Student: This site on a Bacillales acyl-CoA hydrolase mixes greasy side chains, charged groups and exposed backbone. How can one small binder cover the nonpolar parts while giving partners to the polar groups it buries?

The target sequence is MRTIQAHLILPPDTNHHGTIFGGKVLAYIDEVAAITSMKYSGGNTVTVSIDSVDFLSPARVGDILELEGTVVYTGKTSLTVFVRVTAFQVETGESTLTTESFVTMVAVDEGGKPREVPQIVIETEEQRLLYEQVKLRRELKGK

The starting minibinder is GPKTKEELIAEIYRKHAKRMAEAWAKLQEIRASPGATDASYMKWFRDLLEIIREFNEALEAVQ

Modelled complex:
């Protein structure tokens, strides 16, 4: 399951240097992860982890901020959404990687209890690599 | 009688879901505010991470 969102960066979104507020990007990341996980699991989800987010390059006023959320790992009731954030510069047609994040969600029922999710089917090498990356991260955290 | 581990976990998730919803409501208030700054959004995010941290600590305590 993939979710794609795009936002035109406008002056109210930016500091006095024309760079988008980092907190707004972080809010978009969590929102995309929520949407992706809700569509994938067919119900409500809650964020239980956001892996560290390194901002690799700035996104500026006039850019189009594009966020892509992809389900890359499933446990019994959990799923991990990989969020890739790019800034598209309209005048040059170039895109730059702003950040990437792994967001772990747990599917919950109406009473707030964890519920089972459909298991991801790995079909590509890219999916396999991301799946194994998340699996390793989860194993290291379990320590 | 005393609550089961399953019941305790359900209560932890229910509280977490409520706190996450409240955090998102606060974000909508910040988005609607003409005076919001980067500091406003960063404080919101730090508070979100604190909610997540407390949730994970509560889950660990019942294992």
């Amino acid at each position: 399951m993939r979710t794609i969102q795009a936002h035109l960066i406008l002056p109210p979104d930016t500091n006095h240097h024309g760079t988008i507020f980092g907190g707004k990007v972080l809010a978009y990341i969590d929102e995309v992860a929520a949407i992706t996980s809700m569509k994938y699991s067919g119900g409500n989800t809650v964020t239980v982890s956001i892996d560290s987010v390194d901002f690799l390059s700035p996104a500026r006023v006039g850019d189009i901020l594009e966020l892509e959320g992809t389900v890359v790992y499933t446990g019994k009731t959990s799923l991990t959404v990989f969020v890739r954030v790019t800034a598209f510069q309209v005048e040059t047609g170039e895109s730059t990687l702003t950040t990437e994040s792994f967001v772990t969600m747990v599917a919950v029922d109406e009473g707030g209890k964890p519920r089972e999710v459909p298991q991801i089917v790995i079909e590509t090498e890219e999916q396999r690599l991301l799946y194994e990356q998340v699996k390793l991260r989860r194993e290291l955290k379990g320590k | 009688g005393p609550k089961t581990k399953e019941e305790l976990i359900a209560e932890i998730y229910r509280k977490h879901a409520k706190r996450m919803a409240e955090a998102w409501a606060k974000l909508q208030e910040i988005r609607a505010s003409p005076g919001a700054t980067d500091a406003s959004y960063m404080k919101w995010f730090r508070d979100l991470l604190e909610i997540i941290r407390e949730f994970n600590e509560a889950l660990e305590a019942v294992q």

Tutor: It lays two helices across the target's helical face and neighboring strands. All the structures and binding outcomes we discuss are computed, with none measured. Each mutant is compared with the parent, the best design so far.

Student: What does A36S do? That binder loop alanine only grazes target F21.

Tutor: Predicted affinity falls sharply, and the mutant has no reliable docked position. So faint a contact doesn't explain that.

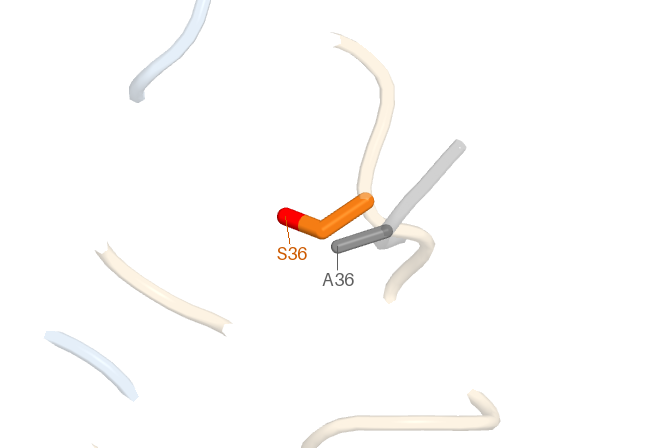
A36S is overlaid on the parent's pose with no target residue near enough to draw; close-ups show old side chains gray, new ones orange and target residues blue. Dashes in these pictures mark polar contacts in a single prediction; the description keeps to bonds found in a majority of the models.

Student: What about E6N, R14I and N56F together? Binder E6 brushes target K113, while R14 and N56 hydrogen-bond to the backbone of target G111 and V48, respectively.

Tutor: That mutant ranks far lower. N6 has no lasting contact, I14 rests on target G112, and F56 on target V48. Trading hydrogen bonds for nonpolar contact may leave backbone groups unsatisfied, but no single replacement can be blamed.

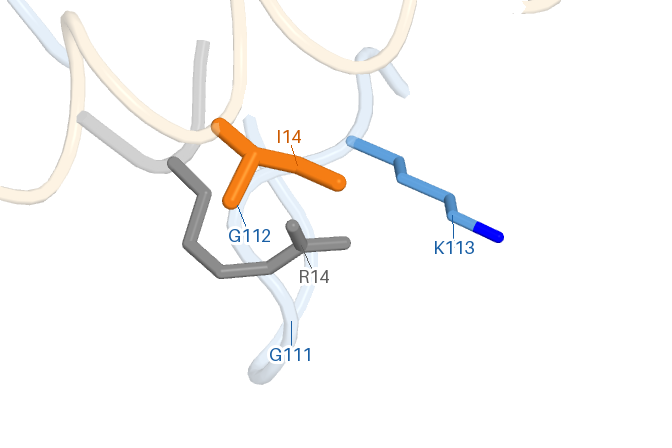
R14I is shown with target G111, G112 and K113.

Student: In the second helix, L49 packs against target I50. How does L49W fare?

Tutor: It is a poorer predicted binder. The tryptophan still meets I50, but binder M42 loses target L26, so the bulk may disturb nearby packing.

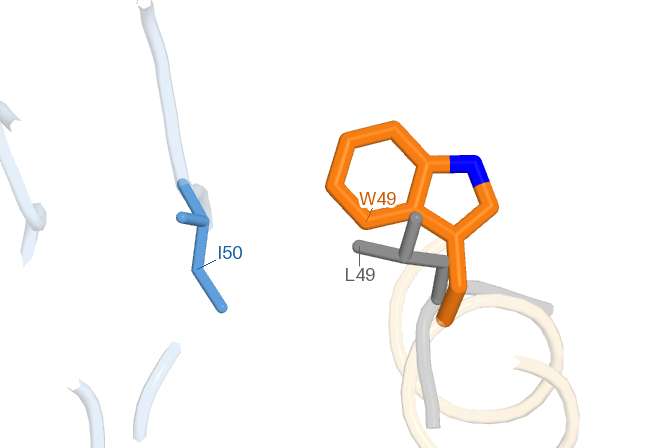
L49W is shown with target I50.

Student: And Y41Q, W44Y and I52T? Binder Y41 covers target F21, G23 and K24, W44 sits on target A27, and I52 on target T47, V48 and I50.

Tutor: Predicted affinity is much lower, with no dependable binding arrangement. Each replacement sheds nonpolar surface, which probably matters collectively.

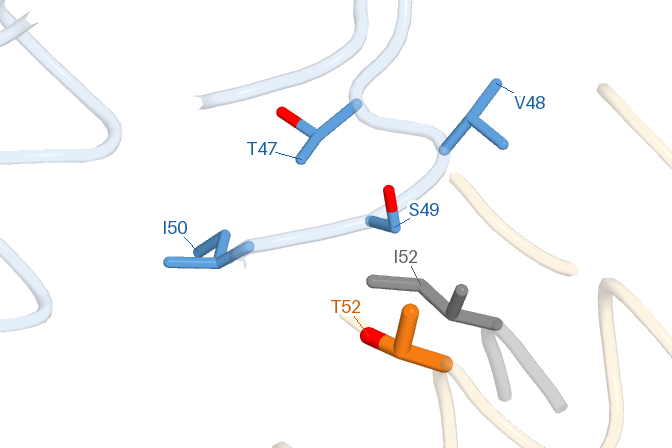
I52T is shown with target T47, V48, S49 and I50.

Student: What if N56, the binder's partner for the target V48 backbone, changes alone, as N56H?

Tutor: Predicted affinity rises, and this becomes the parent. Histidine keeps the hydrogen bond, though binder W24 stops packing on target D30. The ring may fit that strand better, but the contacts show no clear cause.

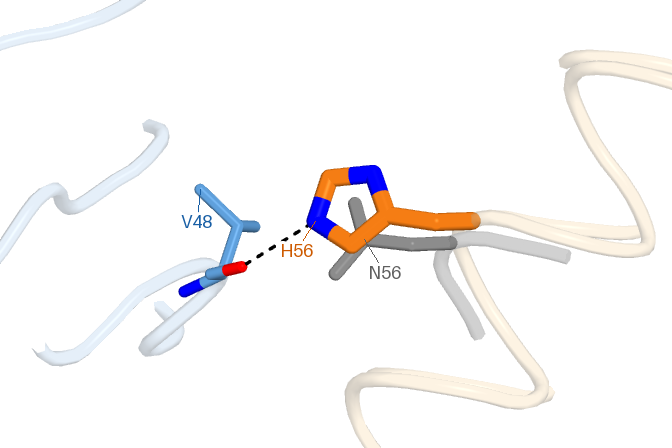
N56H is shown with target V48.

Student: How about M20N, R31H and M42Y? Binder M20 lies on target T47, R31 forms a salt bridge with target E31, and M42 contacts target G23 and L26.

Tutor: The mutant ranks about level, so the parent stays. N20 packs on target V46 and hydrogen-bonds to the T47 backbone, binder H31 and Q28 hydrogen-bond to target E31, and Y42 adds target G22. Binder R14 loses packing on target G111 and G112, so gains and losses may cancel.

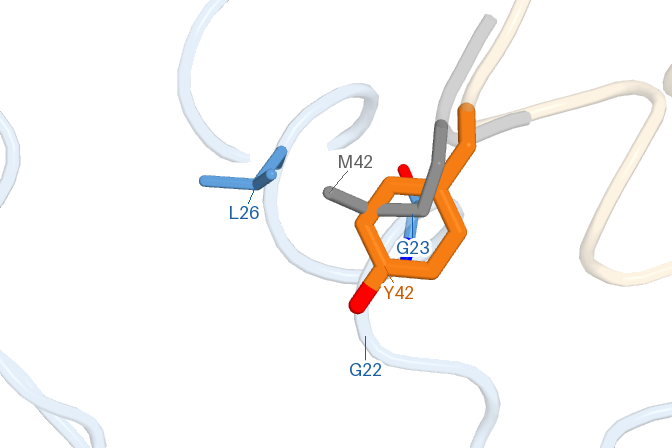
M42Y is shown with target G22, G23 and L26.

Student: In this parent, Y41 rests on target G23 and K24. What happens with Y41F?

Tutor: Predicted affinity falls. Phenylalanine keeps those contacts and also touches target F21, so lost packing isn't the explanation. The hydroxyl seems useful, though it has no evident hydrogen-bond partner.

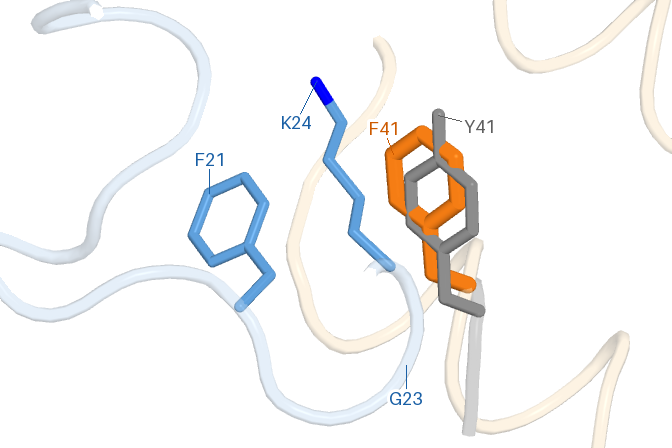
Y41F is shown with target F21, G23 and K24.

Student: Binder A17, in the first helix, is just within reach of target V46. What about A17Y?

Tutor: It ranks far lower and has no trustworthy pose. There is probably too little room for a ring where this helix approaches the strand.

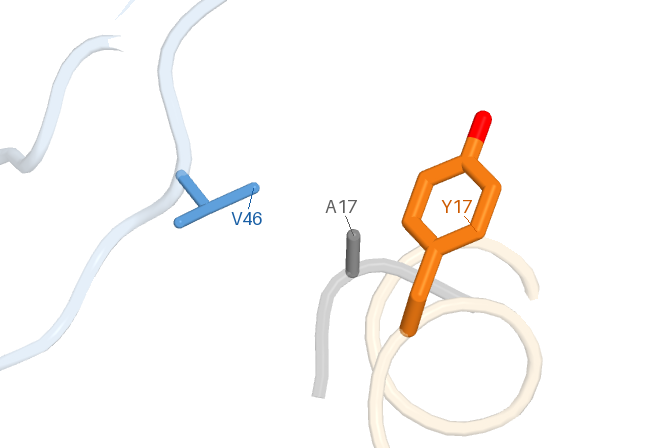
A17Y is overlaid on the parent's pose beside target V46.

Student: And W24R, where the binder's tryptophan leans on target E31?

Tutor: This is a better predicted binder, and we carry it forward alongside H56. Arginine forms a salt bridge with target D30 and a hydrogen bond to target T47. A flexible, positive hydrogen-bond donor plausibly suits this acidic, polar patch better than a large aromatic ring.

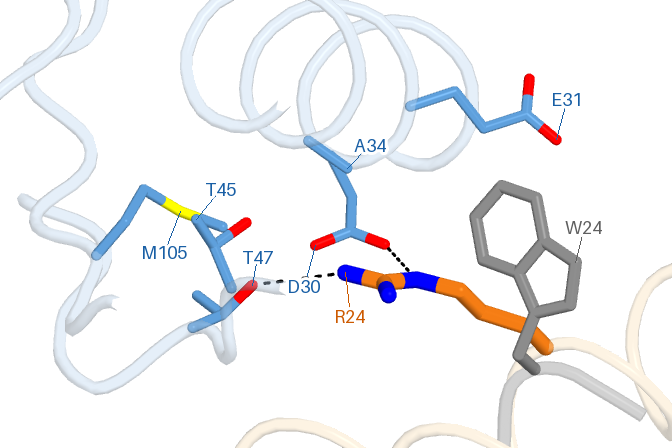
W24R is shown with target D30, E31, A34, T45, T47 and M105.

Student: What of Y41I, F45A and L48M? Binder Y41 covers target F21, G23 and K24, F45 packs on target L26 and I50, and L48 skims target D30 and I50.

Tutor: Predicted affinity drops steeply. I41 misses F21, A45 makes only glancing contact, and binder D38 loses its hydrogen bonds to the target G22 and G23 backbone. M48 settles on target L26 and D30, but apparently cannot make up for two missing rings.

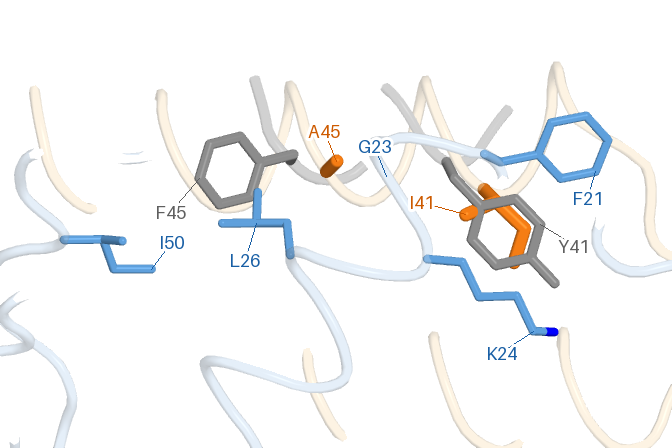
Y41I and F45A are shown with target F21, G23, K24, L26 and I50.

Student: Binder M42 still contacts target G23 and L26. What does M42R do?

Tutor: Predicted affinity is essentially unchanged, and the parent stands. Arginine lies on target G22 instead, while binder I52 gains target T47. The position seems tolerant of different long side chains.

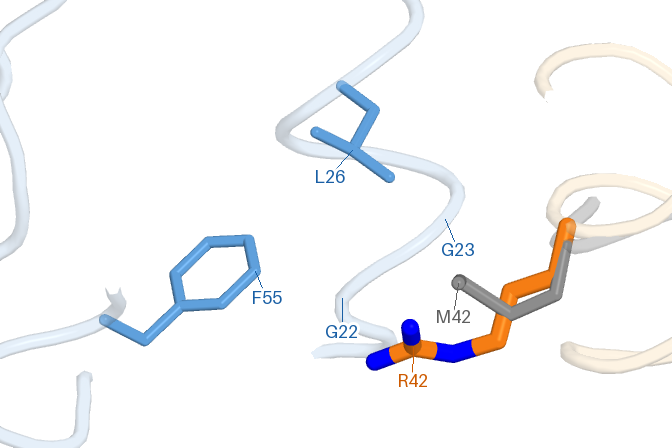
M42R is shown with target G22, G23, L26 and F55.

Student: How do A10I, A36Y and D38N fare together? Binder A10 grazes target G112 and A36 grazes target F21. D38 packs on F21 and bonds to the target G22 and G23 backbone.

Tutor: The mutant ranks lower. I10 reaches target K113, Y36 still only brushes F21, N38 keeps the aspartate's contacts, and binder R14 loses target G112. Aspartate's charge may suit backbone NH groups at the start of a helix, but these replacements aren't tested separately.

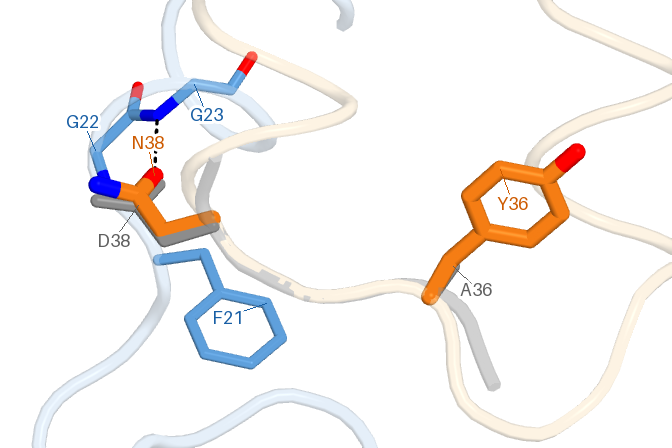
D38N and A36Y are shown with target F21, G22 and G23.

Student: And R14L, Y41E and L49S? Binder R14 bonds to the target G111 backbone and packs on G111 and G112, Y41 covers target F21, G23 and K24, and L49 lightly touches target I50.

Tutor: That is a much poorer predicted binder. L14 keeps only the packing, S49 has no stable contact, and binder D38 loses its backbone bonds. E41 forms a salt bridge with target K24, which apparently cannot offset the combined losses.

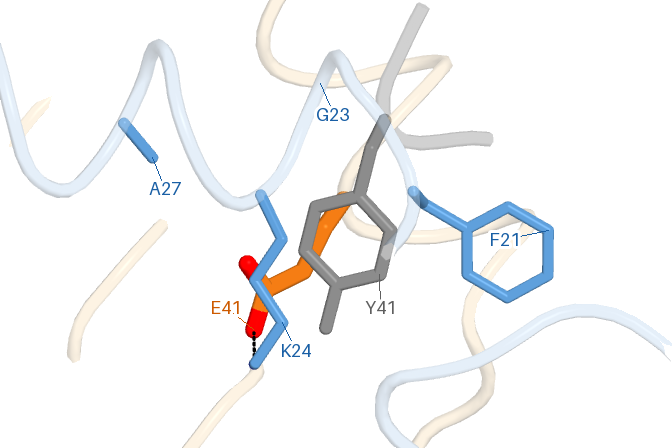
Y41E is shown with target F21, G23, K24 and A27.

Student: What about M20N, R31H and M42R on this parent? Binder M20 brushes target T47, R31 pairs with target E31, and M42 sits on target G23 and L26.

Tutor: Predicted affinity is higher, and all three pass into the new parent. N20 packs on target V46 and bonds to the T47 backbone. H31 rests on target Y28 and, like binder Q28, bonds to target E31, while R42 lies on target G22. Binder R24 leaves target D30 and T47 for hydrogen bonds to target N44 and the T45 backbone.

Student: Which replacement is responsible?

Tutor: We can't isolate one. M42R alone is neutral, as are M20N and R31H with Y42 and W24 present. The polar groups may work as a network that includes binder R24.

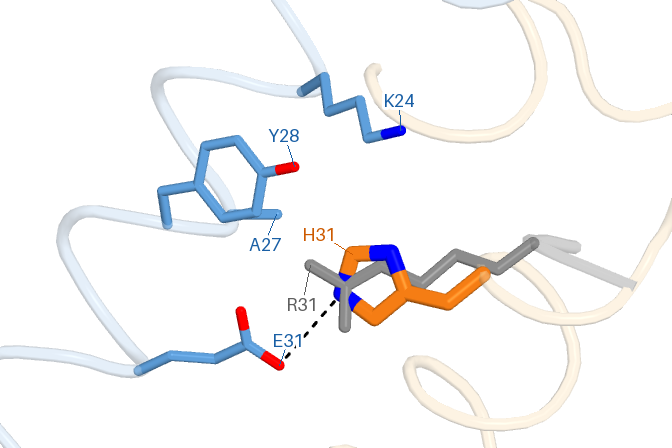
R31H is shown with target K24, A27, Y28 and E31.

Student: Binder L48 now packs against target D30. What happens with L48W?

Tutor: Predicted affinity falls a long way. Tryptophan hydrogen-bonds to D30 and contacts target T47, but binder I52 loses T47. Binder R24 returns to D30, giving up target N44 and T45. The large ring probably displaces its neighbors.

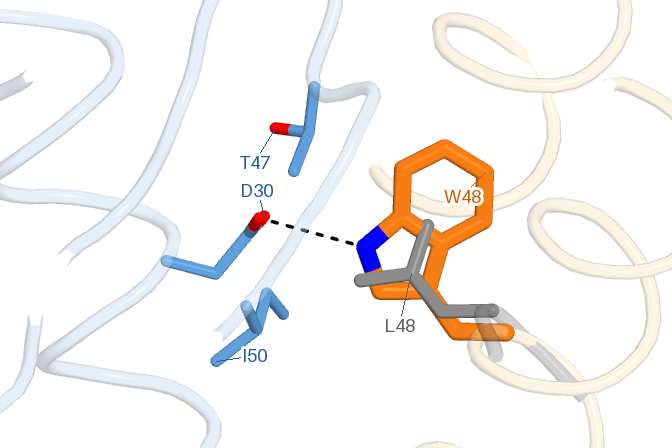
L48W is shown with target D30, T47 and I50.

Student: And Y41N, with the binder's tyrosine now spanning target F21, G23, K24 and A27?

Tutor: It ranks far lower. Asparagine reaches only F21 and G23, binder L27 and Q28 lose target E31, and binder R24 again swaps target N44 for D30. A short amide likely cannot cover this surface as tyrosine does.

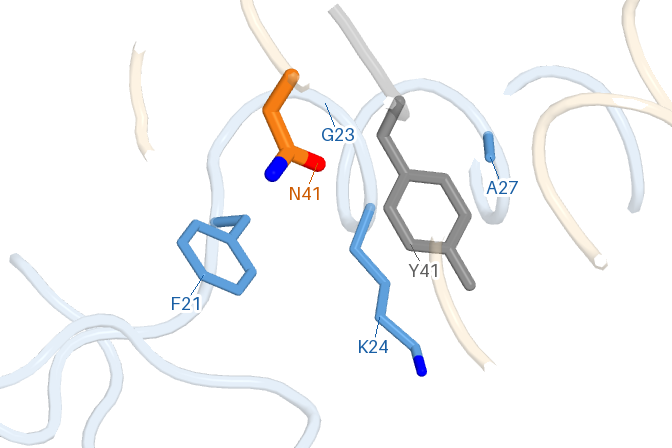
Y41N is shown with target F21, G23, K24 and A27.

Student: Which design is best overall, then?

Tutor: The one carrying M20N, W24R, R31H, M42R and N56H. It ranks far higher than the start, with a confidently modelled interface.

Its sequence is GPKTKEELIAEIYRKHAKRNAEARAKLQEIHASPGATDASYRKWFRDLLEIIREFHEALEAVQ

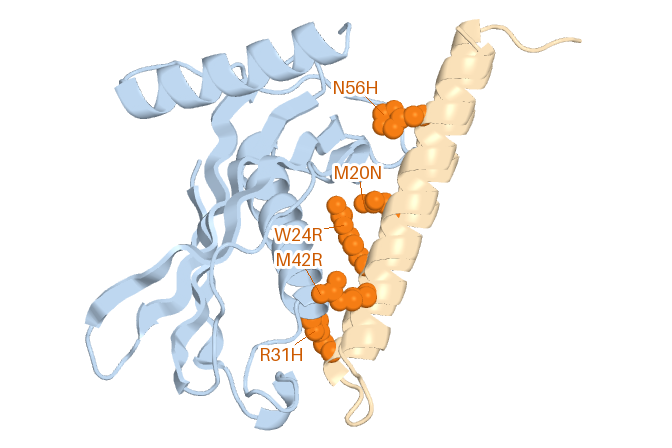
The final complex shows the target in pale blue, the binder in pale orange and side chains changed from the start as orange spheres.

Student: What does this target want from a binder?

Tutor: The predictions favor hydrogen bonding along the target's exposed backbone, with binder H16 and N20 at T47, R24 at T45, H56 at V48, and D38 at G22 and G23. They also favor polar partners for target E31, here binder Q28 and H31.

The binder's second helix supplies much of the packing: Y41 over target F21, G23, K24 and A27, W44 on target A27 and D30, and F45, L49, I52 and F55 across target L26, V48 and I50. In the first helix, Y13 covers target V106 and P114. Several of these are never varied alone, so their roles are inferred from contacts.

The predictions favor keeping tyrosine at binder position 41 and alanine at 36, while 42 is more forgiving. They disfavor bulky rings at binder positions 17, 48 and 49, and giving up broad packing for an isolated salt bridge or hydrogen bond.